User: The site I'm asking about on the target is a greasy patch, formed by a helix and neighbouring strand and loop residues, with charged and polar groups around its rim. A binder has to cover the oily part snugly without stranding its own polar groups or crowding the surface. The target is a DUF2493 domain-containing protein from Runella, and the binder is an antibody Fv.
Target sequence: MRTAIIGTRTANTKHYTQLCKMCDVLATLGGITEVISGGASGADALAERYAKENGLKITVIPADWKTHGKAAGPMRNTEIIEACDQVVALWDGKSTGTADTIRKAKQAGKQVYILRYDETPKVGEQMTLF
Starting heavy and light chains: VH: QVQLQQSDAELVKPGASVKISCKASGYTFTILAFHWVKQKPEQGLEWIGYILVYFGRTKYNEKFKGKATLTADKSSSTAYMQLNSLTSEDSAVYFCKMDPPDYWGQGTTLTVSS VL: DIVMTQSQKFMSTSLGNRVSVTCKASQNVGNALAWFQQKPGQSPKTLIYSATKRASGVPDRFTGSGSGTDFTLTINNVQSEDLAEYFCQQFNPNQQTFGGGTKLEIK

Computed backbone of the complex, before any changes:
Amino acid sequence: MRTAIIGTRTANTKHYTQLCKMCDVLATLGGITEVISGGASGADALAERYAKENGLKITVIPADWKTHGKAAGPMRNTEIIEACDQVVALWDGKSTGTADTIRKAKQAGKQVYILRYDETPKVGEQMTLF
Amino acid sequence: QVQLQQSDAELVKPGASVKISCKASGYTFTILAFHWVKQKPEQGLEWIGYILVYFGRTKYNEKFKGKATLTADKSSSTAYMQLNSLTSEDSAVYFCKMDPPDYWGQGTTLTVSS
Amino acid sequence: DIVMTQSQKFMSTSLGNRVSVTCKASQNVGNALAWFQQKPGQSPKTLIYSATKRASGVPDRFTGSGSGTDFTLTINNVQSEDLAEYFCQQFNPNQQTFGGGTKLEIK
Repeated sequence: MRTAIIGTRTANTKHYTQLCKMCDVLATLGGITEVISGGASGADALAERYAKENGLKITVIPADWKTHGKAAGPMRNTEIIEACDQVVALWDGKSTGTADTIRKAKQAGKQVYILRYDETPKVGEQMTLF
Repeated sequence: QVQLQQSDAELVKPGASVKISCKASGYTFTILAFHWVKQKPEQGLEWIGYILVYFGRTKYNEKFKGKATLTADKSSSTAYMQLNSLTSEDSAVYFCKMDPPDYWGQGTTLTVSS
Repeated sequence: DIVMTQSQKFMSTSLGNRVSVTCKASQNVGNALAWFQQKPGQSPKTLIYSATKRASGVPDRFTGSGSGTDFTLTINNVQSEDLAEYFCQQFNPNQQTFGGGTKLEIK
């Protein structure tokens, strides 16, 4: 499946381990044929790292700020959603750009896996992302 | 370290239902999938389906739609498979498998006898 | 359905020999293939994943090779504990299928 890995620009190497676990699960559930990234920092950089370390095809869809100005981000996010079959999102719960891409993916009927990294597990809870 | 403990062997009558459990222990909970696999004597292995416990997403082999129902309980780290409308063709050993990492349960023998 | 064919149901060998178990897919599955060992009366154990990668704790005398439609599990320096049945599995997003198995006997 073509897999868009999106998220907040504040995502960093601490979040990479859980991103890898999610992608490894997806590899056993139909595989990942291609990683799609927005070319920005944070989650996008982690997406490109994952593709490189695992020998996966990478497609980078950067925003065209020169042509579209303020609209470049939202338009790029639409292109990312059109190019993928499923989405993994590294989200701090605050980024509006990541929220926009998540909303578009859900509206397009695509599976979205949200890895929130601003949440602390409840005491005694065994299931956590981080 | 990590163990998958399946429920005990079952002897049931045709037409009944059974629910097989698979409890994971010995790790810090993360993203995982539980797969279920059927093995009959002198036959190969058949994949039944999976459940993504954290997301609640299921996928079934077309052959097992309507036969099997996969559920999970996050609080007890337990996956379940219910088999309905049992016939002698459902007599088999059923395995759960956890990914990642790749661990197998010990198997649960189901015997459907009139 | 993607059919996985293991053409040899039985193989016999001696300690220290090299043996190869083959698996053929009816369609291209890329590297989405695993090998399992099942000893009598036991659950399966994963040996190889992604066609060529050894699972943790698997001796390096087990090697996987191939891609696409033709795959091989090679066991070098066969040991007595290698008495088992060996299965391949492919990972299609809608259906995962197993080969019929190859039983290895050790003289």
What does the starting interface look like, and how are the changes judged?

Model: Residues are counted sequentially along each chain. In the starting model, heavy-chain Ile31, Leu52 and Phe55 cover the target's Met22, Val25, Leu29 and Tyr113. Heavy-chain Arg57 hydrogen-bonds to the target's Tyr113, heavy-chain Asp99 and Pro100 touch the helix at Thr28 and Val25, and light-chain Pro93 and Gln96 reach Gly30 and Thr28. Both the structures and the effect of each change are computed, read from how a structure prediction model rates the interface, and nothing here is measured.

User: Does heavy-chain p.Ala33Val/light-chain p.Ala32Val weaken the interaction between the binder and the target? Both sit in first CDR loops.

Model: No, the predicted interaction tightens by a large margin, and the pair becomes the incumbent. Heavy-chain Ala33 only grazes the target's Val25 and Leu29, whereas Val33 sits firmly against both. Light-chain Ala32 has no steady contact, while Val32 reaches the target's Gly31. A likely reason is that the larger nonpolar side chains cover more of the oily surface, though the trial doesn't show which one matters more.

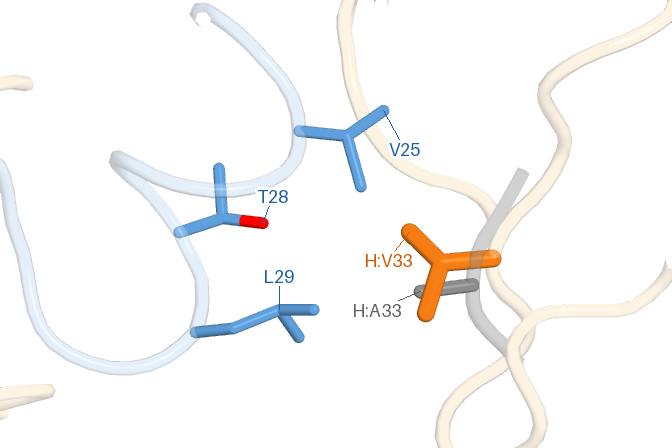
Heavy-chain p.Ala33Val near the target's Val25, Thr28 and Leu29, with the old side chain in gray, the new one in orange and target residues in blue. Only one of the repeated predictions is pictured each time, with dashes for its possible hydrogen bonds; only those that persist from model to model count as bonds in the text.

User: I'm working through a panel of designs and would appreciate your view: does heavy-chain p.Val33Arg/p.Pro101Thr make the binder stick better? Position 101 is in CDR-H3.

Model: No, it is predicted to make binding much worse, so the incumbent stays. Val33 rests on the target's Val25 and Leu29, and Pro101 has no steady contact. With both substitutions, the model gives no trustworthy placement for either new residue. Arginine's charge probably suits that nonpolar pocket badly, but the two changes are not separated.

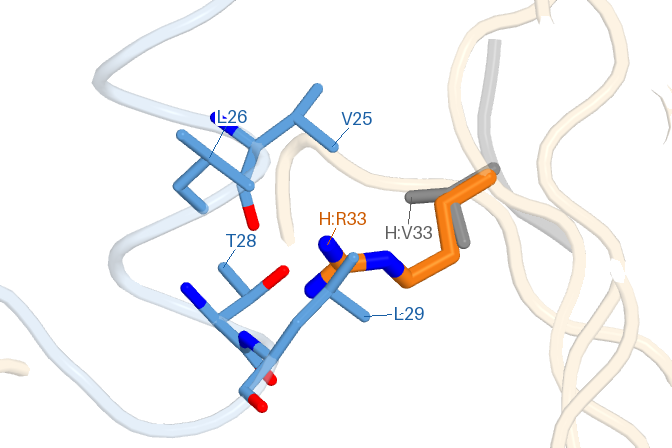
Heavy-chain p.Val33Arg laid onto the earlier design's pose, near the target's Val25, Leu26, Thr28 and Leu29.

User: Would heavy-chain p.Ile31Tyr, in CDR-H1, likely compromise the hold of the binder on the target?

Model: Yes, the predicted hold is badly compromised, and the incumbent stays. Ile31 touches the target's Met22, Val25 and Leu129. Tyr31 gains a hydrogen bond to the target's Gln18 and reaches Leu115, but gives up Val25 and Leu129. The whole pose shifts, and heavy-chain Tyr54 loses its contact with Leu129. Perhaps the bulkier ring doesn't fit this version of the interface.

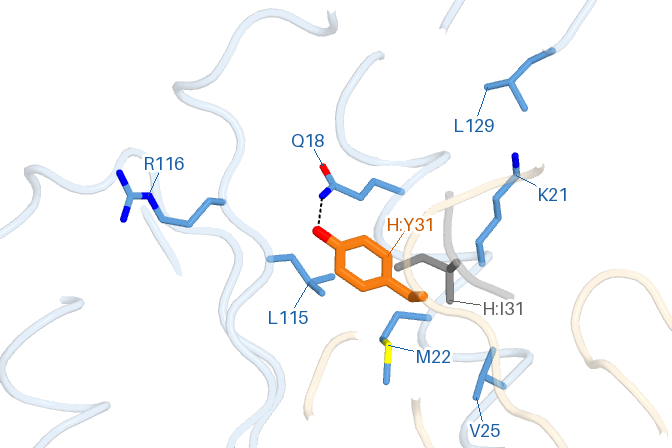
Heavy-chain p.Ile31Tyr near the target's Gln18, Lys21, Met22, Val25, Leu115, Arg116 and Leu129.

User: Describe the change in predicted affinity from heavy-chain p.Pro100Ser/light-chain p.Lys53Tyr, one in CDR-H3 and the other in CDR-L2.

Model: Predicted affinity falls sharply, and the incumbent stays. Heavy-chain Pro100 lies against the target's Asp24 and Val25, while light-chain Lys53 only grazes Asn54 of the target. Neither replacement is placed reliably. Serine is smaller and more polar than proline, so it may cover Val25 less well, but the light-chain change could also contribute.

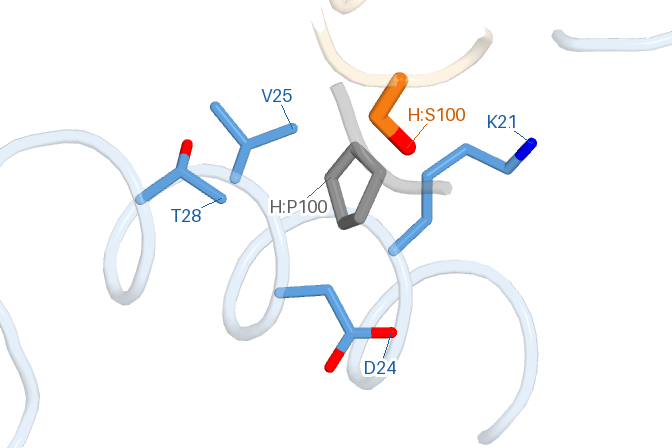
Heavy-chain p.Pro100Ser near the target's Lys21, Asp24, Val25 and Thr28.

User: Would one anticipate the heavy-chain p.Ile31Val/light-chain p.Asn92Asp variant to bind the target less well than the incumbent? Position 92 is in CDR-L3.

Model: Yes, much weaker binding is predicted, and the incumbent stays. Ile31 touches the target's Met22, Val25 and Leu129, whereas light-chain Asn92 has no steady contact. The model places neither new residue dependably. Valine is slightly smaller than isoleucine and may fill the site less well, but that seems a small change for so large a drop, and the new negative charge on the light chain can't be ruled out.

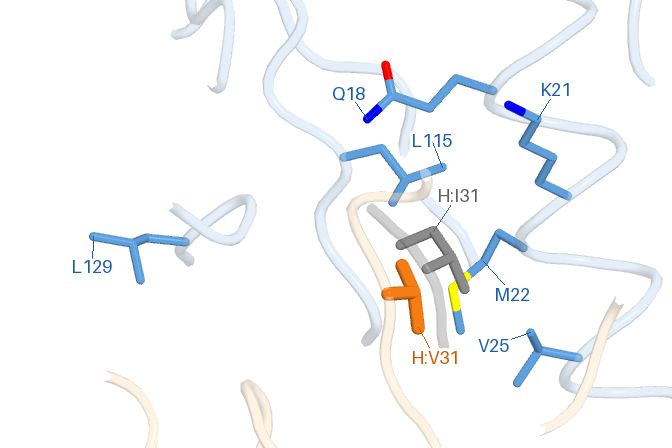
Heavy-chain p.Ile31Val near the target's Gln18, Lys21, Met22, Val25, Leu115 and Leu129.

User: Does heavy-chain p.Asp99Asn, in CDR-H3, weaken the interaction between the binder and the target?

Model: No, the predicted interaction is essentially unaffected, so the incumbent stays. Asp99 touches the target's Thr28. Asn99 keeps that contact and adds a hydrogen bond to the same residue, while heavy-chain Ile31 loses its touch on Val25. The gain and the loss may roughly cancel. At this spot, the negative charge doesn't appear essential.

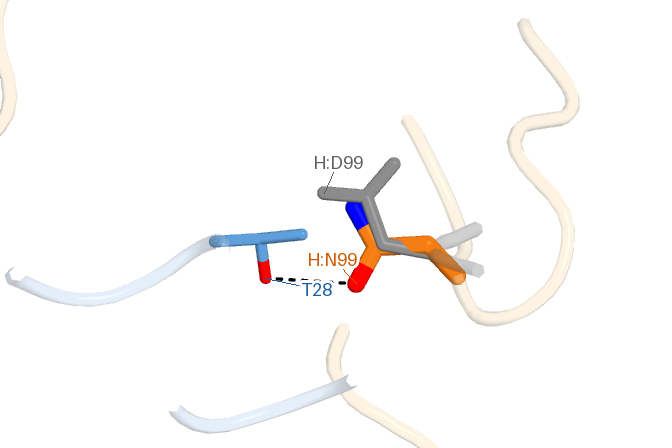
Heavy-chain p.Asp99Asn beside the target's Thr28.

User: Another from the panel: does heavy-chain p.Tyr27His/p.Thr30Ser, both in CDR-H1, make the binder stick better to the target?

Model: No, predicted binding stays roughly where it was, and so does the incumbent. Position 27 has no steady target contact before or after. Ser30 keeps Thr30's contact with the target's Met127 and adds a side-chain hydrogen bond to the backbone of Thr128. Meanwhile, heavy-chain Asp99 loses Thr28 and Pro100 loses Asp24. The new bond at the rim apparently buys little overall.

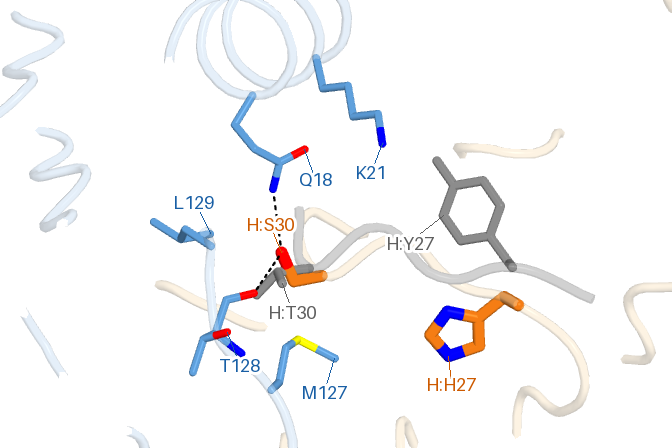
Heavy-chain p.Tyr27His/p.Thr30Ser near the target's Gln18, Lys21, Met127, Thr128 and Leu129.

User: Would heavy-chain p.Arg57Ile, in CDR-H2, likely compromise the hold? The arginine hydrogen-bonds to the target's Gln111 and Tyr113.

Model: Unlikely; the predicted hold tightens, and this becomes the incumbent. Ile57 loses both hydrogen bonds and the contact with Gln111, but still lies against Tyr113. Heavy-chain Leu52 regains contact with the target's Leu29, and Thr30 forms a hydrogen bond to Lys21, although Asp99 and Pro100 lose contacts with Thr28 and Asp24. A nonpolar side chain may suit Tyr113's ring better than a charged one that has to shed water.

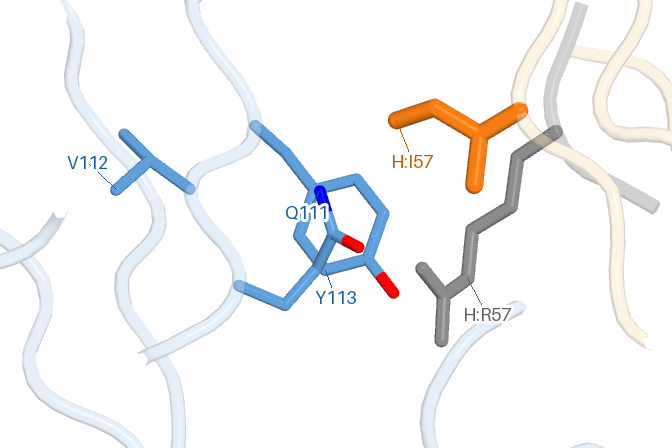
Heavy-chain p.Arg57Ile near the target's Gln111, Val112 and Tyr113.

User: Describe the change in predicted affinity from heavy-chain p.Tyr50His/p.Tyr54Phe, both in CDR-H2.

Model: Predicted affinity falls, and the incumbent stays. His50 keeps Tyr50's contact with the target's Leu29. Phe54 still touches Leu129 and adds Met127, but phenylalanine has no hydroxyl, and Tyr54's hydrogen bond to the target's Glu119 disappears. That lost bond may explain the drop, although histidine's smaller, more polar ring could also play a part.

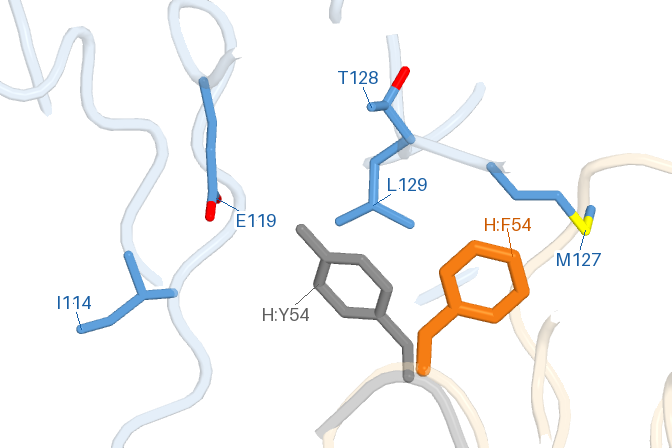
Heavy-chain p.Tyr54Phe near the target's Ile114, Glu119, Met127, Thr128 and Leu129.

User: Would one anticipate the heavy-chain p.Tyr50His/p.Phe55Tyr variant to bind the target less well than the incumbent?

Model: Yes, much weaker binding is predicted, and the incumbent stays. Tyr50 rests on the target's Leu29, while Phe55 covers Met22, Tyr113 and Leu115. Neither new side chain gets a dependable position. Tyrosine would bring a hydroxyl into a largely nonpolar spot, which may be costly, but the histidine arrives with it and the blame can't be divided.

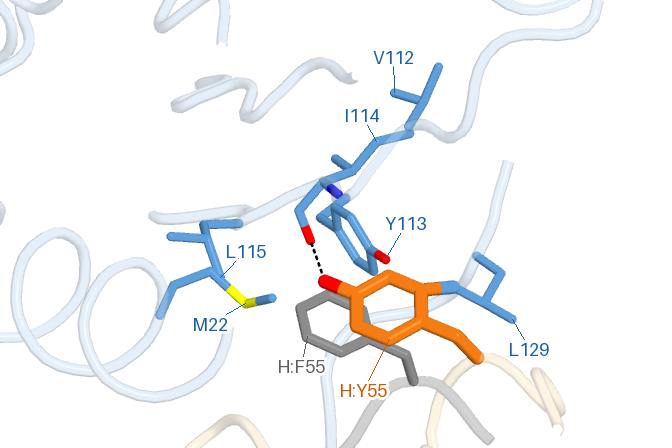
Heavy-chain p.Phe55Tyr near the target's Met22, Val112, Tyr113, Ile114, Leu115 and Leu129.

User: Does heavy-chain p.Ile31Tyr/light-chain p.Phe91Tyr weaken the interaction? The heavy-chain change has been tried before, but now Ile57 is in place and a CDR-L3 change comes with it.

Model: No, the predicted interaction tightens, and the pair becomes the incumbent. Tyr31 swaps Leu129 for a hydrogen bond to the target's Gln18 and contacts with Gln18 and Lys21, while keeping Met22. Light-chain Tyr91 settles against Thr28 and Gly30, with a backbone-to-backbone hydrogen bond to Gly30. The pose shifts, and heavy-chain Tyr54 now bonds to Gln18 and touches Met22 and Leu115. Tyrosine can offer both a ring and a hydroxyl to this mixed surface. Its effect seems to depend on context, and whether Ile57, Tyr91 or both make the difference is unresolved.

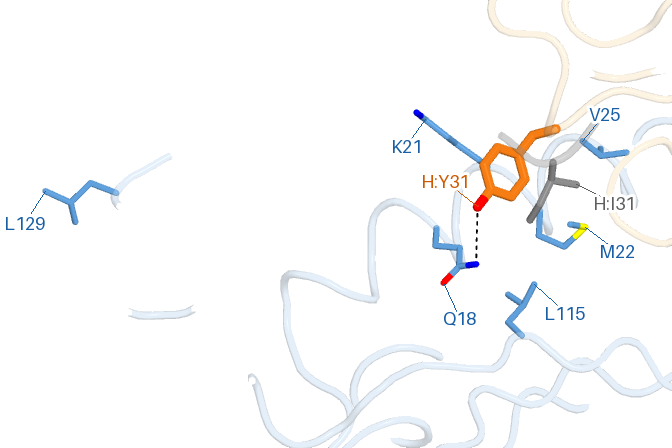
Heavy-chain p.Ile31Tyr near the target's Gln18, Lys21, Met22, Val25, Leu115 and Leu129.

User: From the same panel, does heavy-chain p.Tyr31Arg/p.Tyr50Met make the binder stick better to the target?

Model: No, it is predicted to make binding much worse, and the incumbent stays. Tyr31 bonds to the target's Gln18 and touches Lys21 and Met22, while Tyr50 covers Leu29. Neither replacement is placed with any assurance. Arginine near the target's Lys21 would set two positive charges close together, a plausible penalty, though losing Tyr50 may matter too.

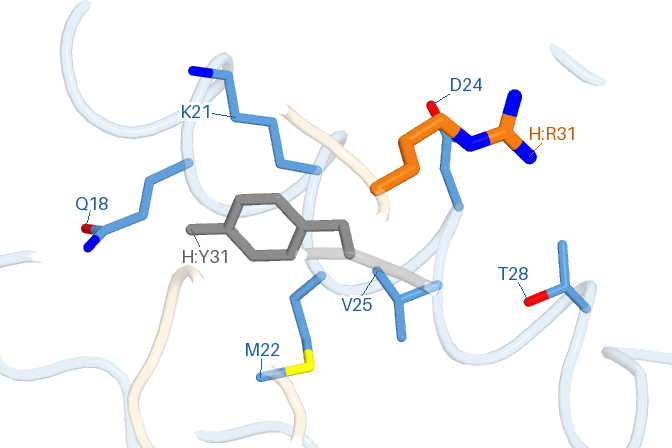
Heavy-chain p.Tyr31Arg near the target's Gln18, Lys21, Met22, Asp24, Val25 and Thr28.

User: Would heavy-chain p.Val33Ile/p.Phe55Met likely compromise the hold of the binder on the target?

Model: Yes, the predicted hold is badly compromised, and the incumbent stays. Ile33 keeps Val33's contacts with the target's Val25 and Leu29. Met55 keeps Met22 and Tyr113 but loses Leu115. The pose shifts, Leu52 comes away from Leu29, and Tyr54 loses its bond to Gln18. Losing Phe55's flat aromatic ring may hurt, but the extra bulk at position 33 could equally disturb the fit.

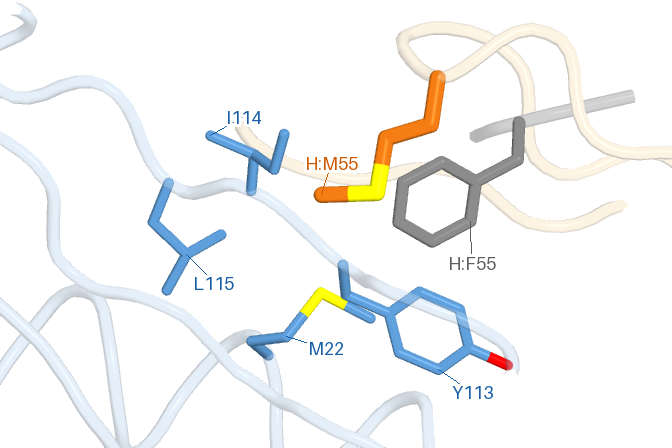
Heavy-chain p.Phe55Met near the target's Met22, Tyr113, Ile114 and Leu115.

User: Describe the change in predicted affinity from heavy-chain p.Leu52Phe/light-chain p.Asn31Asp, in CDR-H2 and CDR-L1.

Model: Predicted affinity falls, and the incumbent stays. Phe52 keeps the target's Leu29 and Tyr113 and adds Met22 and Val25. Light-chain position 31 has no steady contact either way. However, the pose shifts, and heavy-chain Tyr54 loses Gln18, Met22 and Leu115. The larger ring may be crowding out its neighbour, but this pair alone can't prove it.

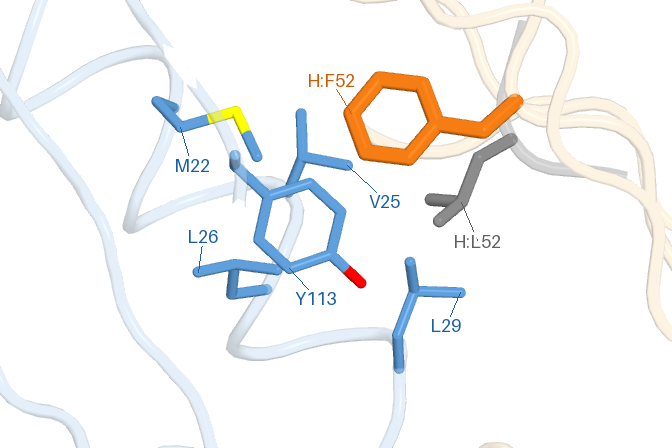
Heavy-chain p.Leu52Phe near the target's Met22, Val25, Leu26, Leu29 and Tyr113.

User: Then take heavy-chain p.Leu52Phe alone. Would one anticipate it to bind the target less well than the incumbent?

Model: Yes, weaker binding is predicted, and the incumbent stays. Phe52 makes the same extra contacts with the target's Met22 and Val25, yet Tyr54 again loses its bond to Gln18 and its touch on Met22, and Val33 loses Val25. The fall therefore doesn't need the light-chain change. Crowding by the larger ring remains the likely reason.

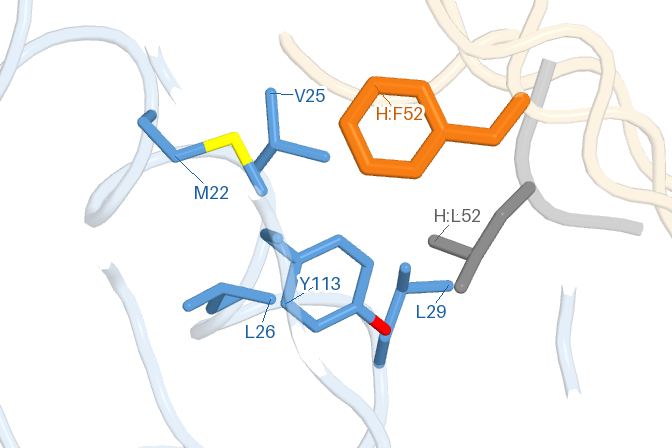
Heavy-chain p.Leu52Phe as a single substitution, near the target's Met22, Val25, Leu26, Leu29 and Tyr113.

User: Does heavy-chain p.Pro100Arg/light-chain p.Val32Ile weaken the interaction between the binder and the target?

Model: Yes, it weakens the predicted interaction greatly, and the incumbent stays. Pro100 touches the target's Asp24, Val25 and Thr28, but Arg100 keeps only Thr28. Light-chain Ile32 holds Val32's contact with Gly30, while Tyr91 loses its backbone bond to that glycine. An arginine might have been expected to favour Asp24, but the model shows no such contact. Its long, charged side chain may simply fit poorly, though the isoleucine isn't cleared.

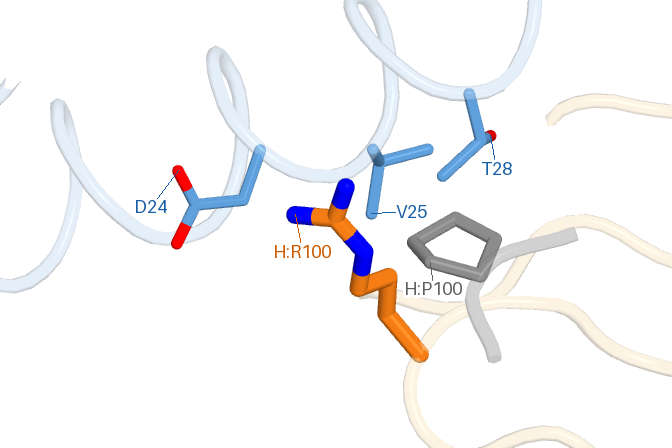
Heavy-chain p.Pro100Arg near the target's Asp24, Val25 and Thr28.

User: Which design stands at the end, and what does this target want from a binder?

Model: The best design is the incumbent from the trial that paired heavy-chain Tyr31 with light-chain Tyr91. It also carries heavy-chain Val33 and Ile57 and light-chain Val32, and is predicted to bind far better than the start.
Final heavy and light chains: VH: QVQLQQSDAELVKPGASVKISCKASGYTFTYLVFHWVKQKPEQGLEWIGYILVYFGITKYNEKFKGKATLTADKSSSTAYMQLNSLTSEDSAVYFCKMDPPDYWGQGTTLTVSS VL: DIVMTQSQKFMSTSLGNRVSVTCKASQNVGNVLAWFQQKPGQSPKTLIYSATKRASGVPDRFTGSGSGTDFTLTINNVQSEDLAEYFCQQYNPNQQTFGGGTKLEIK

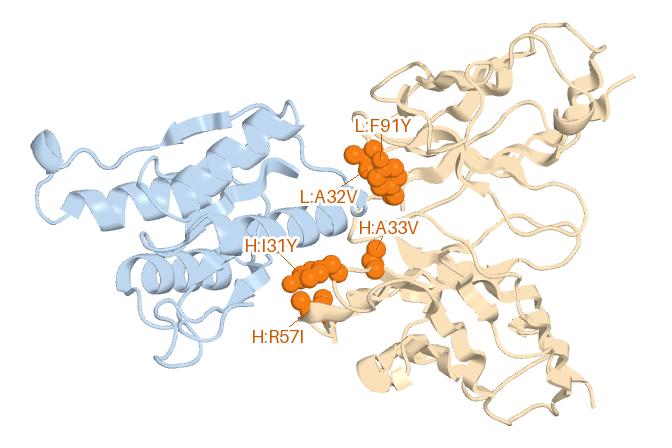
The whole final complex, with the target in pale blue, the binder in pale orange and the side chains that differ from the start as orange spheres.

User: And the lessons?

Model: The predictions favor a snug, mostly nonpolar heavy-chain surface with a few well-placed polar groups. Heavy-chain position 33 suits valine against the target's Val25 and Leu29; arginine and isoleucine both appear only in losing pairs. Position 52 favors leucine, since phenylalanine alone lowers the prediction despite more contacts. Position 57 favors isoleucine over arginine against Tyr113, the clearest single gain.

Position 55 probably wants phenylalanine over Met22, Tyr113 and Leu115, and position 100 proline beside Asp24 and Val25, but every alternative there came with a partner. The same doubt covers tyrosine at 50 and 54. Position 31 depends on context: tyrosine fails alone in the earlier design, then succeeds alongside light-chain Tyr91 once Ile57 is present. Position 99 tolerates aspartate or asparagine at Thr28.

On the light chain, Val32 and Tyr91 meet the glycine loop, though neither has been tested alone. What to avoid, then, is charge placed over the oily patch, bulk that pushes neighbours away, and the assumption that more contacts must mean better binding.